# Side-chain replacements in a minibinder against a TIGR02301 family protein

The surface that this binder covers on its target, a TIGR02301 family protein, is mostly helical. Methionines, alanines and a valine form a nonpolar patch, bordered by polar and acidic side chains.

Target sequence: MRYPFLMAGLLLIAAPAQAADDHTRSTYVTIVLQAFAAKVQCPNTDVAYQDLVQRAQQMQLPDGTTEQVRKAIAWMHTGGKMGEKQADDVMAEVAVATQMTDLDQRRLGMSNWCEKQKTSLAGLIRSKGG

Starting minibinder, 79 residues: MSDDFYDEELEIAKKIGYLSRKNGLAYIRRLIIRFLRKYPGFSKSTVRKMLIIIARRLGADEAIDELFEVLEEVMEEIQ

The binder faces the patch with its second and third helices and the loop between them. All structures and effects described here come from computation, with no experimental measurement. Every replacement is in the binder, and each mutant is compared with the baseline, the best design up to that point.

## Tryptophan in place of Arg34, glycine in place of Met50

Arg34, in helix 2, lies near the like charge of target Arg106, while Met50, in helix 3, rests against target Ala95 and Val96. The mutant is predicted to bind far more weakly, and no reliable complex emerges. Glycine removes a nonpolar contact and favors helices poorly, which may outweigh any relief of repulsion, although the tryptophan could also contribute.

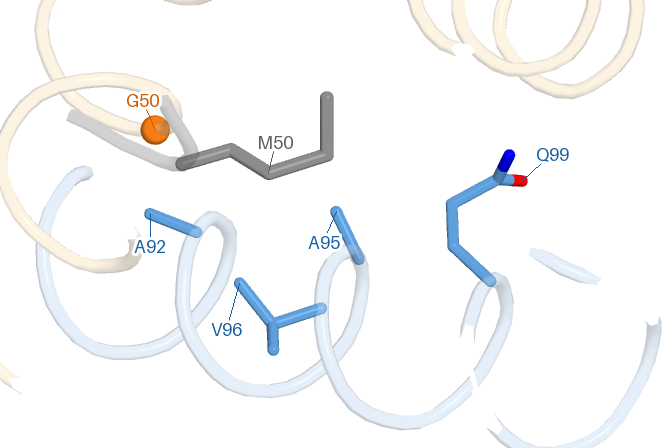
Glycine in place of Met50, overlaid on the baseline pose, with the old residue gray, the new one orange, and target Ala92, Ala95, Val96 and Gln99 blue. Dashes in these pictures mark polar contacts in a single prediction; a bond that most other predictions lack is treated as absent in the text.

## Lysine in place of Glu8, phenylalanine in place of Arg57

Glu8, in helix 1, touches target Met100 near the acidic Asp104, and Arg57, in helix 3, hydrogen-bonds to target Ser26. The pair is predicted to be severely damaging, leaving the binder's placement uncertain. Phenylalanine cannot supply that hydrogen bond, a plausible cost that cannot be separated from the charge reversal.

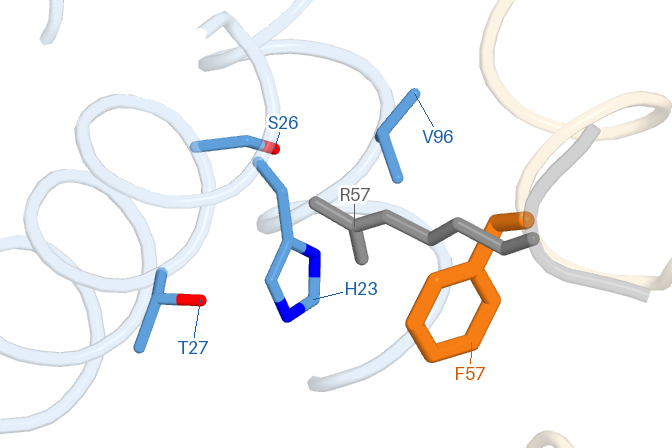
Phenylalanine in place of Arg57, overlaid on the baseline pose near target His23, Ser26, Thr27 and Val96.

## Alanine in place of Ile32, valine in place of Thr46, glutamate in place of Asp61

Thr46, in helix 3, hydrogen-bonds to target Asp88 and lies against Met91 and Ala92. Binder residues Ile32 and Asp61 make no lasting contact. These replacements are predicted to diminish binding. Valine meets the same three target residues without the hydrogen bond, the binder shifts, and its Tyr39 loses target His77. The missing hydroxyl is a likely cause, though it is not tested alone.

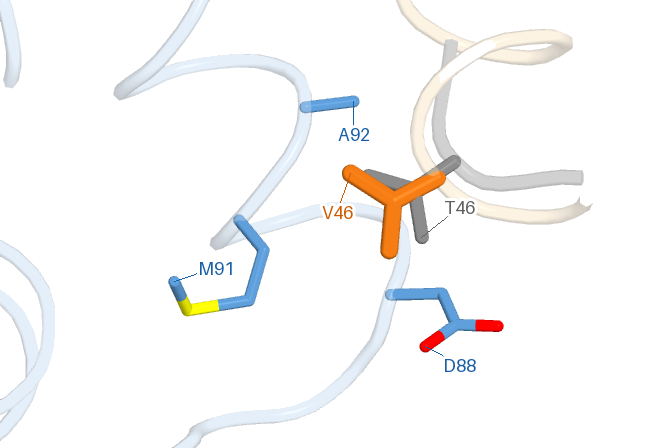
Valine in place of Thr46, beside target Asp88, Met91 and Ala92.

## Valine in place of Ile12, serine in place of Phe35, tryptophan in place of Lys49

Ile12 touches target Met100, Phe35 in helix 2 covers target Met76, Ala95 and Gln99, and Lys49 in helix 3 meets target Asp88. Binding is predicted to weaken greatly, with no dependable docking. Trading an aromatic ring for a small polar group probably uncovers the nonpolar patch, and the other replacements may add to the loss.

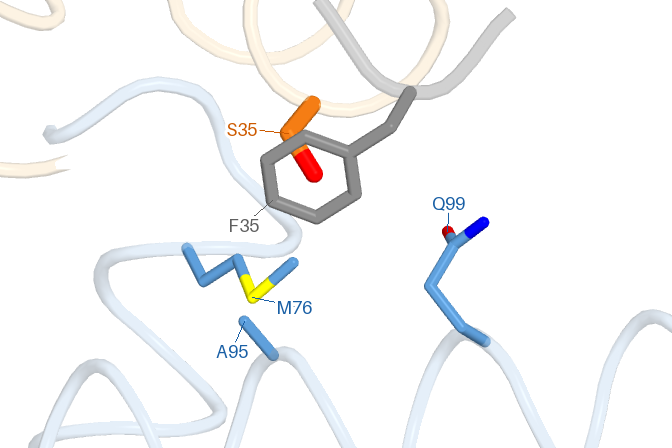
Serine in place of Phe35, overlaid on the baseline pose near target Met76, Ala95 and Gln99.

## Leucine in place of Phe42, lysine in place of Ser45

From the loop, Phe42 reaches target Trp75, Met76, Met91 and Ala95, while Ser45, in helix 3, only grazes target Asp88. This mutant is predicted to bind more tightly and becomes the baseline. Leucine retains just the Met76 contact, and lysine settles against Asp88. The smaller loop residue may fit more easily, or the longer side chain at 45 may help.

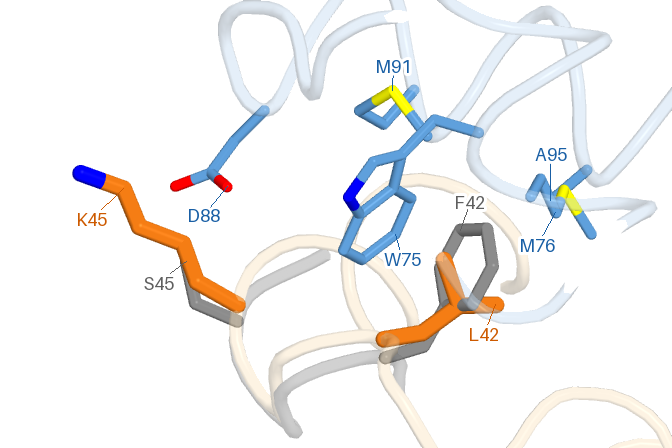
Leucine in place of Phe42 and lysine in place of Ser45, with target Trp75, Met76, Asp88, Met91 and Ala95.

## Valine in place of Leu10, phenylalanine in place of Leu42

Leu10, in helix 1, has no consistent target partner, and Leu42 touches target Met76. The combination is predicted to be highly damaging and yields no trustworthy complex. Since the starting design docks with Phe42, the ring alone seems an insufficient explanation. Valine, less suited to helices than leucine, may disturb the binder's fold.

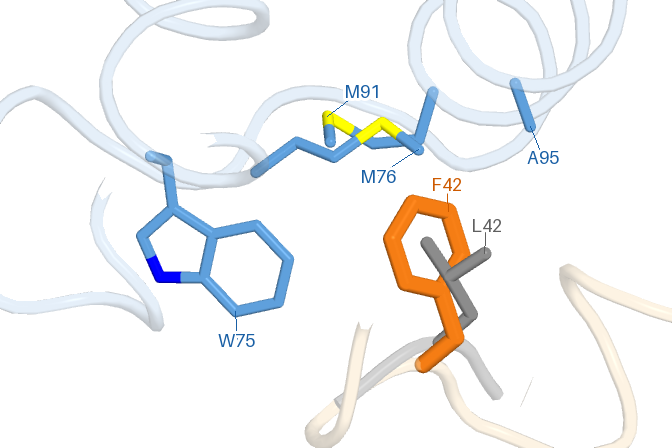
Phenylalanine in place of Leu42, with target Trp75, Met76, Met91 and Ala95.

## Leucine in place of Phe5, asparagine in place of Thr46

Phe5, near the amino terminus, has no stable hold on the target, whereas Thr46 bonds to target Asp88 and touches Met91 and Ala92. The replacements are predicted to diminish binding sharply, and the binding geometry is unresolved. Asparagine can form hydrogen bonds but may lack the shape that this site accepts. An effect from position 5 remains possible.

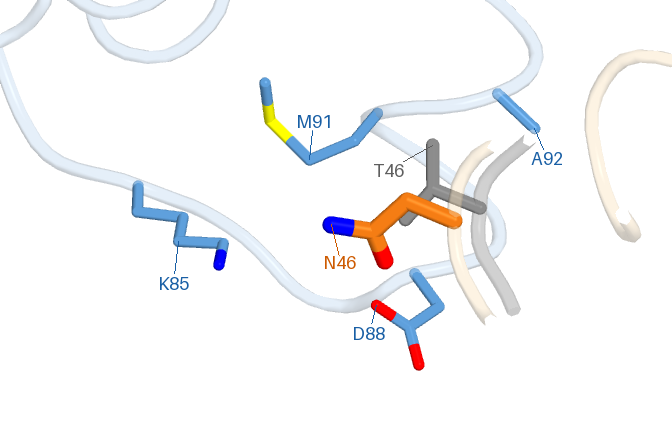
Asparagine in place of Thr46, overlaid on the baseline pose near target Lys85, Asp88, Met91 and Ala92.

## Asparagine in place of Tyr39, leucine in place of Lys49, valine in place of Met50

Tyr39, in the loop, lies against target Met76, His77 and Thr98. Lys49 meets target Asp88, and Met50 covers target Ala95 and Val96. Much weaker binding is predicted, without a credible arrangement of the two proteins. Shorter side chains at 39 and 50 probably leave gaps, while leucine removes a positive charge beside an acid.

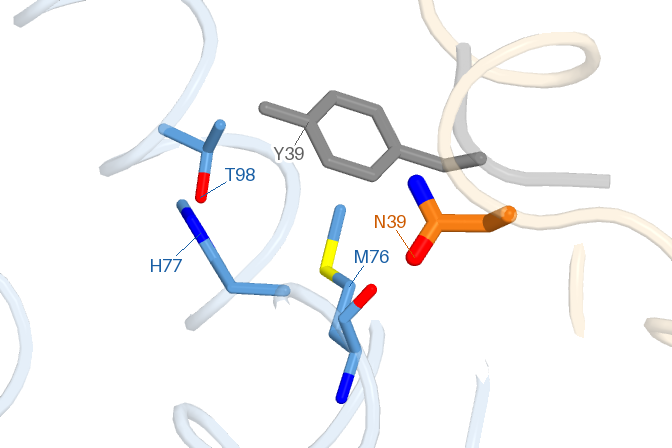
Asparagine in place of Tyr39, overlaid on the baseline pose near target Met76, His77 and Thr98.

## Isoleucine in place of Phe5, serine in place of Arg21, phenylalanine in place of Leu31

In this baseline, neither the loop residues Phe5 and Arg21 nor Leu31 in helix 2 consistently touches the target. The set is predicted to be advantageous, and all three are carried forward. Phe31 reaches target Gln99, while the other two remain out of contact. The larger ring may extend the interface, but the gain belongs to the group.

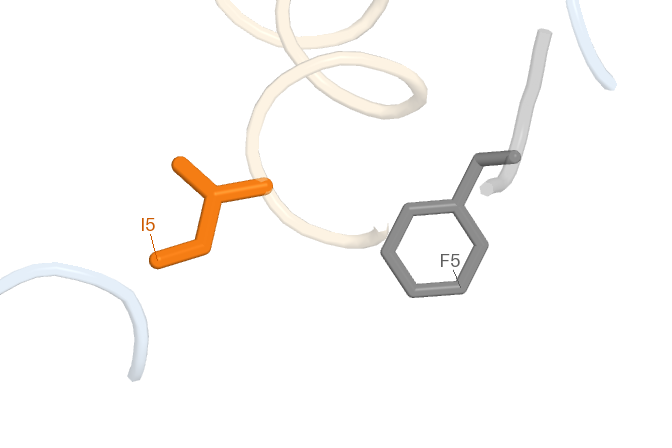
Isoleucine in place of Phe5, with the old binder overlaid on the new pose and no target residue near enough to draw.

## Isoleucine in place of Tyr39, leucine in place of Met50

Tyr39 spans target Met76, His77 and Thr98, and Met50 sits over target Ala95 and Val96. This mutant is predicted to bind much more weakly and cannot be placed with confidence. Both new residues are hydrophobic, which suggests that shape matters at one or both sites: branched side chains mimic neither a flat ring nor flexible methionine.

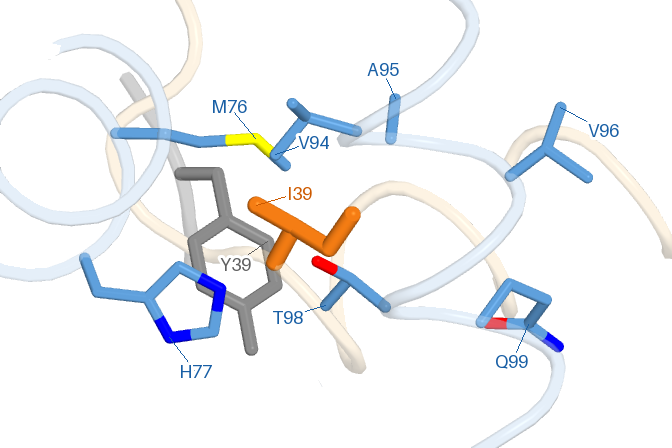
Isoleucine in place of Tyr39, overlaid on the baseline pose among target residues including Met76, His77 and Thr98.

## Glutamate in place of Tyr39, asparagine in place of Ser43, tyrosine in place of Met50

Tyr39 and Met50 have the partners just described, and Ser43, in the loop, hydrogen-bonds to target Asp88. A large loss of binding is predicted, with no well-defined complex. A charge beside target Met76, a disturbed hydrogen bond and a bulky ring against the target helix could each be responsible.

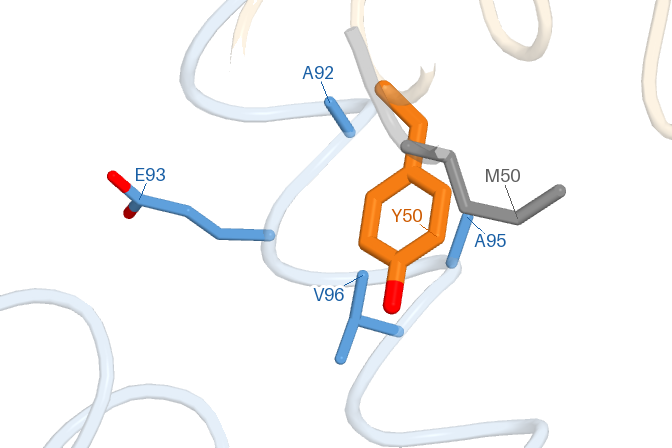
Tyrosine in place of Met50, overlaid on the baseline pose near target Ala92, Glu93, Ala95 and Val96.

## Histidine in place of Phe31, phenylalanine in place of Tyr39

Phe31 leans on target Gln99, and Tyr39 on target Met76, His77 and Thr98. Together the replacements are predicted to weaken binding. The binder shifts, with Phe39 keeping the tyrosine's partners and His31 only brushing target Gln99, Leu103 and Arg106. An aromatic ring at 39 appears sufficient for docking, and the cost may come from looser packing at 31 or the lost hydroxyl.

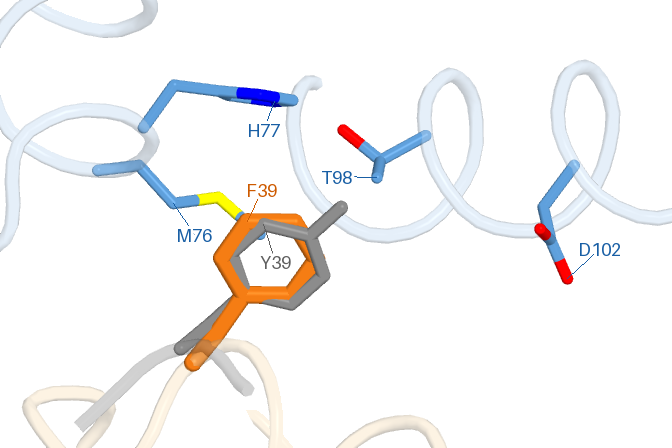
Phenylalanine in place of Tyr39, with target Met76, His77, Thr98 and Asp102.

## Arginine in place of Ser21, tyrosine in place of Phe35, glutamate in place of Arg56

Phe35 contacts target Met76 and Ala95, while Ser21 and Arg56 have no regular target partners. The mutant is predicted to bind far more weakly. Tyrosine keeps both contacts and adds a hydrogen bond to the Ala95 backbone, yet the binder moves. Accommodating the hydroxyl may strain the fit, although the two charge changes, still out of contact, could act indirectly.

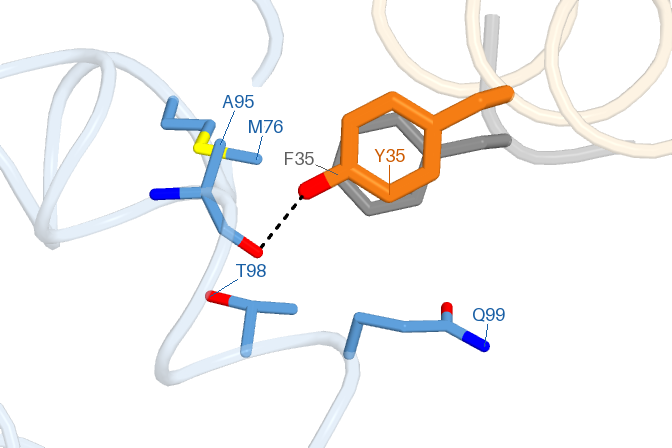
Tyrosine in place of Phe35, with target Met76, Ala95, Thr98 and Gln99.

## Tyrosine in place of Phe35, arginine in place of Lys49, lysine in place of Ile53

Phe35 covers target Met76 and Ala95. In helix 3, Lys49 lies along target Asp88 and Asp89, and Ile53 against target Ala92 and Val96. These replacements are predicted to be very damaging, and no convincing docking results. Tyrosine is again suspect, as is a charged lysine on a nonpolar surface, but neither is isolated.

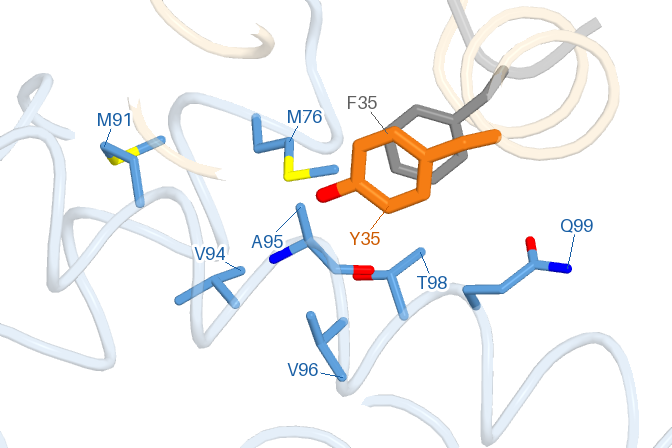
Tyrosine in place of Phe35, overlaid on the baseline pose among target residues including Met76, Ala95 and Gln99.

## Glutamate in place of Asp4 and of Lys45

Asp4 has no persistent contact in this baseline, and Lys45 rests against target Asp88. The pair is predicted to boost binding and enters the baseline. Glu4 stays out of contact, and Glu45 still touches Asp88 despite their like charges. The contacts do not explain the gain.

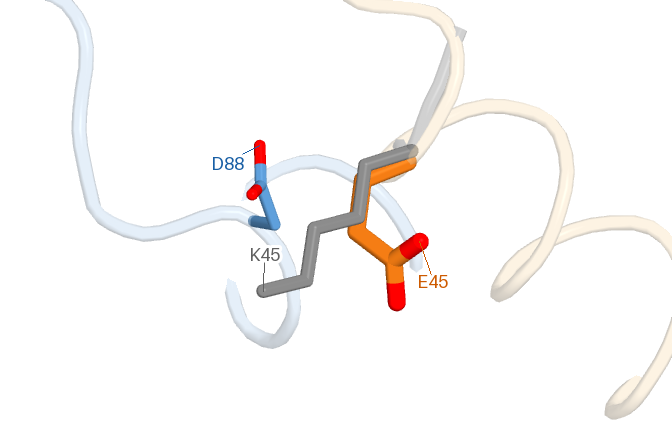
Glutamate in place of Lys45, beside target Asp88.

## Proline in place of Ile16, aspartate in place of Glu66

Neither Ile16, in a loop, nor Glu66, in helix 4, steadily engages the target. Tighter binding is predicted, and both replacements are kept. The new residues make no lasting contact either, so the effect is presumably indirect, perhaps through proline stiffening its loop.

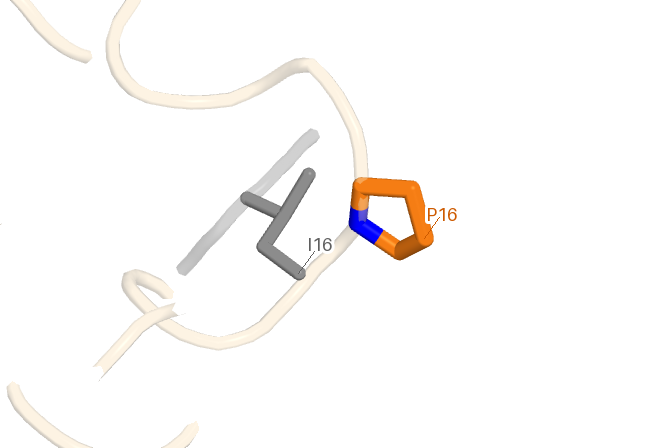
Proline in place of Ile16, with the old binder overlaid on the new pose and no target residue near enough to draw.

## Leucine in place of Ile32, lysine in place of Glu45

Ile32, in helix 2, lacks a regular target partner, and Glu45 touches target Asp88. The replacements are predicted to be tolerated, with binding about unchanged, and the baseline stands. Lysine keeps the Asp88 contact, while binder Arg34 comes near the like-charged target Arg106. The sign of the charge at 45 appears to matter little.

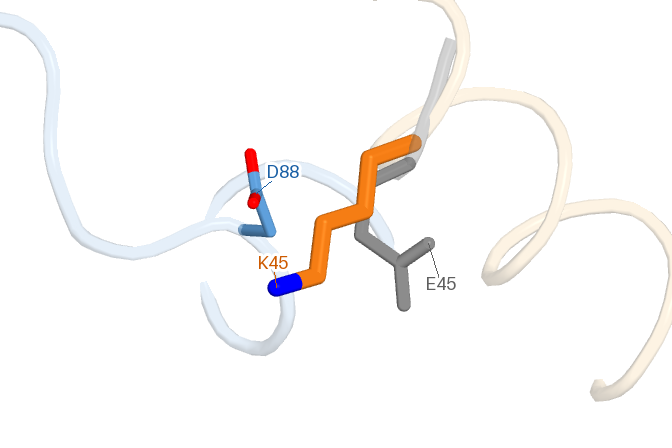
Lysine in place of Glu45, beside target Asp88.

## Leucine in place of Ile32 and of Ile78, lysine in place of Glu45

Ile78, in helix 4, is as free of steady contact as Ile32, and Glu45 adjoins target Asp88. This set is also predicted to be neutral and is not adopted. Lys45 meets Asp88, binder Arg34 again nears target Arg106, and binder Gly41 loses a backbone hydrogen bond to target Lys85. Comparison with the preceding mutant suggests that Leu78 has little net effect.

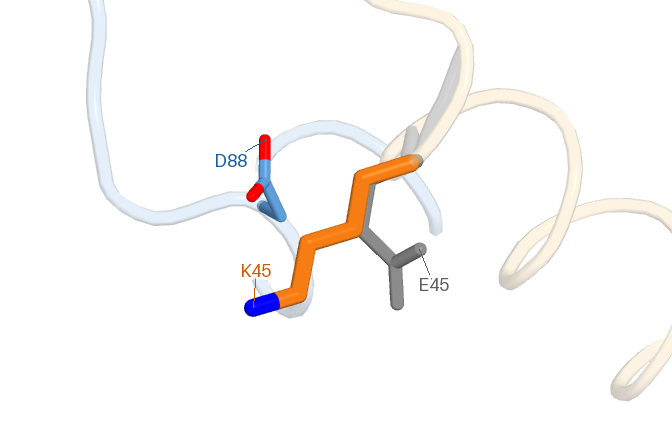
Lysine in place of Glu45, with target Asp88.

## Phenylalanine in place of Leu42, leucine in place of Ile78

Leu42 touches only target Met76, and Ile78 is outside the interface. The mutant is predicted to bind more weakly and is set aside. Phenylalanine reaches target Trp75, Met76, Met91 and Ala95, and binder Asp7 gains contact with target Arg107. Because Leu78 seems harmless in the preceding mutant, the ring is the likelier cause: touching more residues need not mean fitting better.

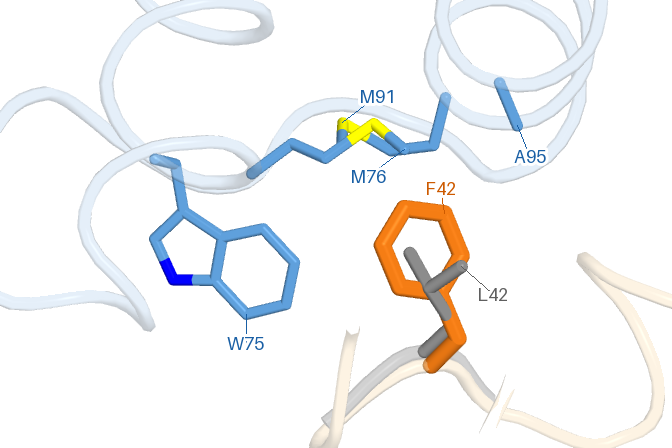
Phenylalanine in place of Leu42, with target Trp75, Met76, Met91 and Ala95.

## The resulting design and what the target favors

The best design overall is the baseline established with Pro16 and Asp66, which also carries Glu4, Ile5, Ser21, Phe31, Leu42 and Glu45. It is predicted to bind far more tightly than the starting design, with a confidently modelled interface.

Final sequence: MSDEIYDEELEIAKKPGYLSSKNGLAYIRRFIIRFLRKYPGLSKETVRKMLIIIARRLGADEAIDDLFEVLEEVMEEIQ

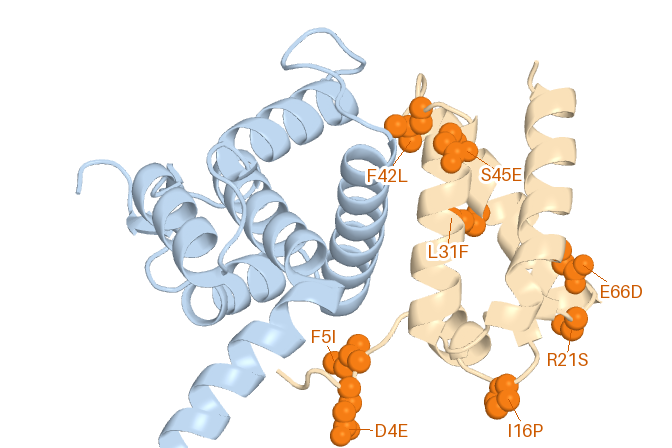
The final complex, with the target pale blue, the binder pale orange and the side chains that differ from the start as orange spheres.

The predictions favor a closely fitted nonpolar center. Binder Phe35, Tyr39 and Leu42 gather around target Met76, binder Met50 and Ile53 cover target Ala92, Ala95 and Val96, and binder Phe31 reaches target Gln99. At the polar border, the favored design has the small hydroxyl side chains of Ser43 and Thr46 bonded to target Asp88, Lys49 beside target Asp88 and Asp89, and Arg57 bonded to target Ser26. Position 45 accepts lysine or glutamate, and replacements outside the interface can also improve predicted binding.

Because every mutant combines replacements, the cautions for single positions are inferences. The predictions disfavor losing the aromatic ring at 39, shrinking Phe35 or giving it a hydroxyl, enlarging Leu42 to phenylalanine, and exchanging Thr46 or Met50 even for residues of similar size.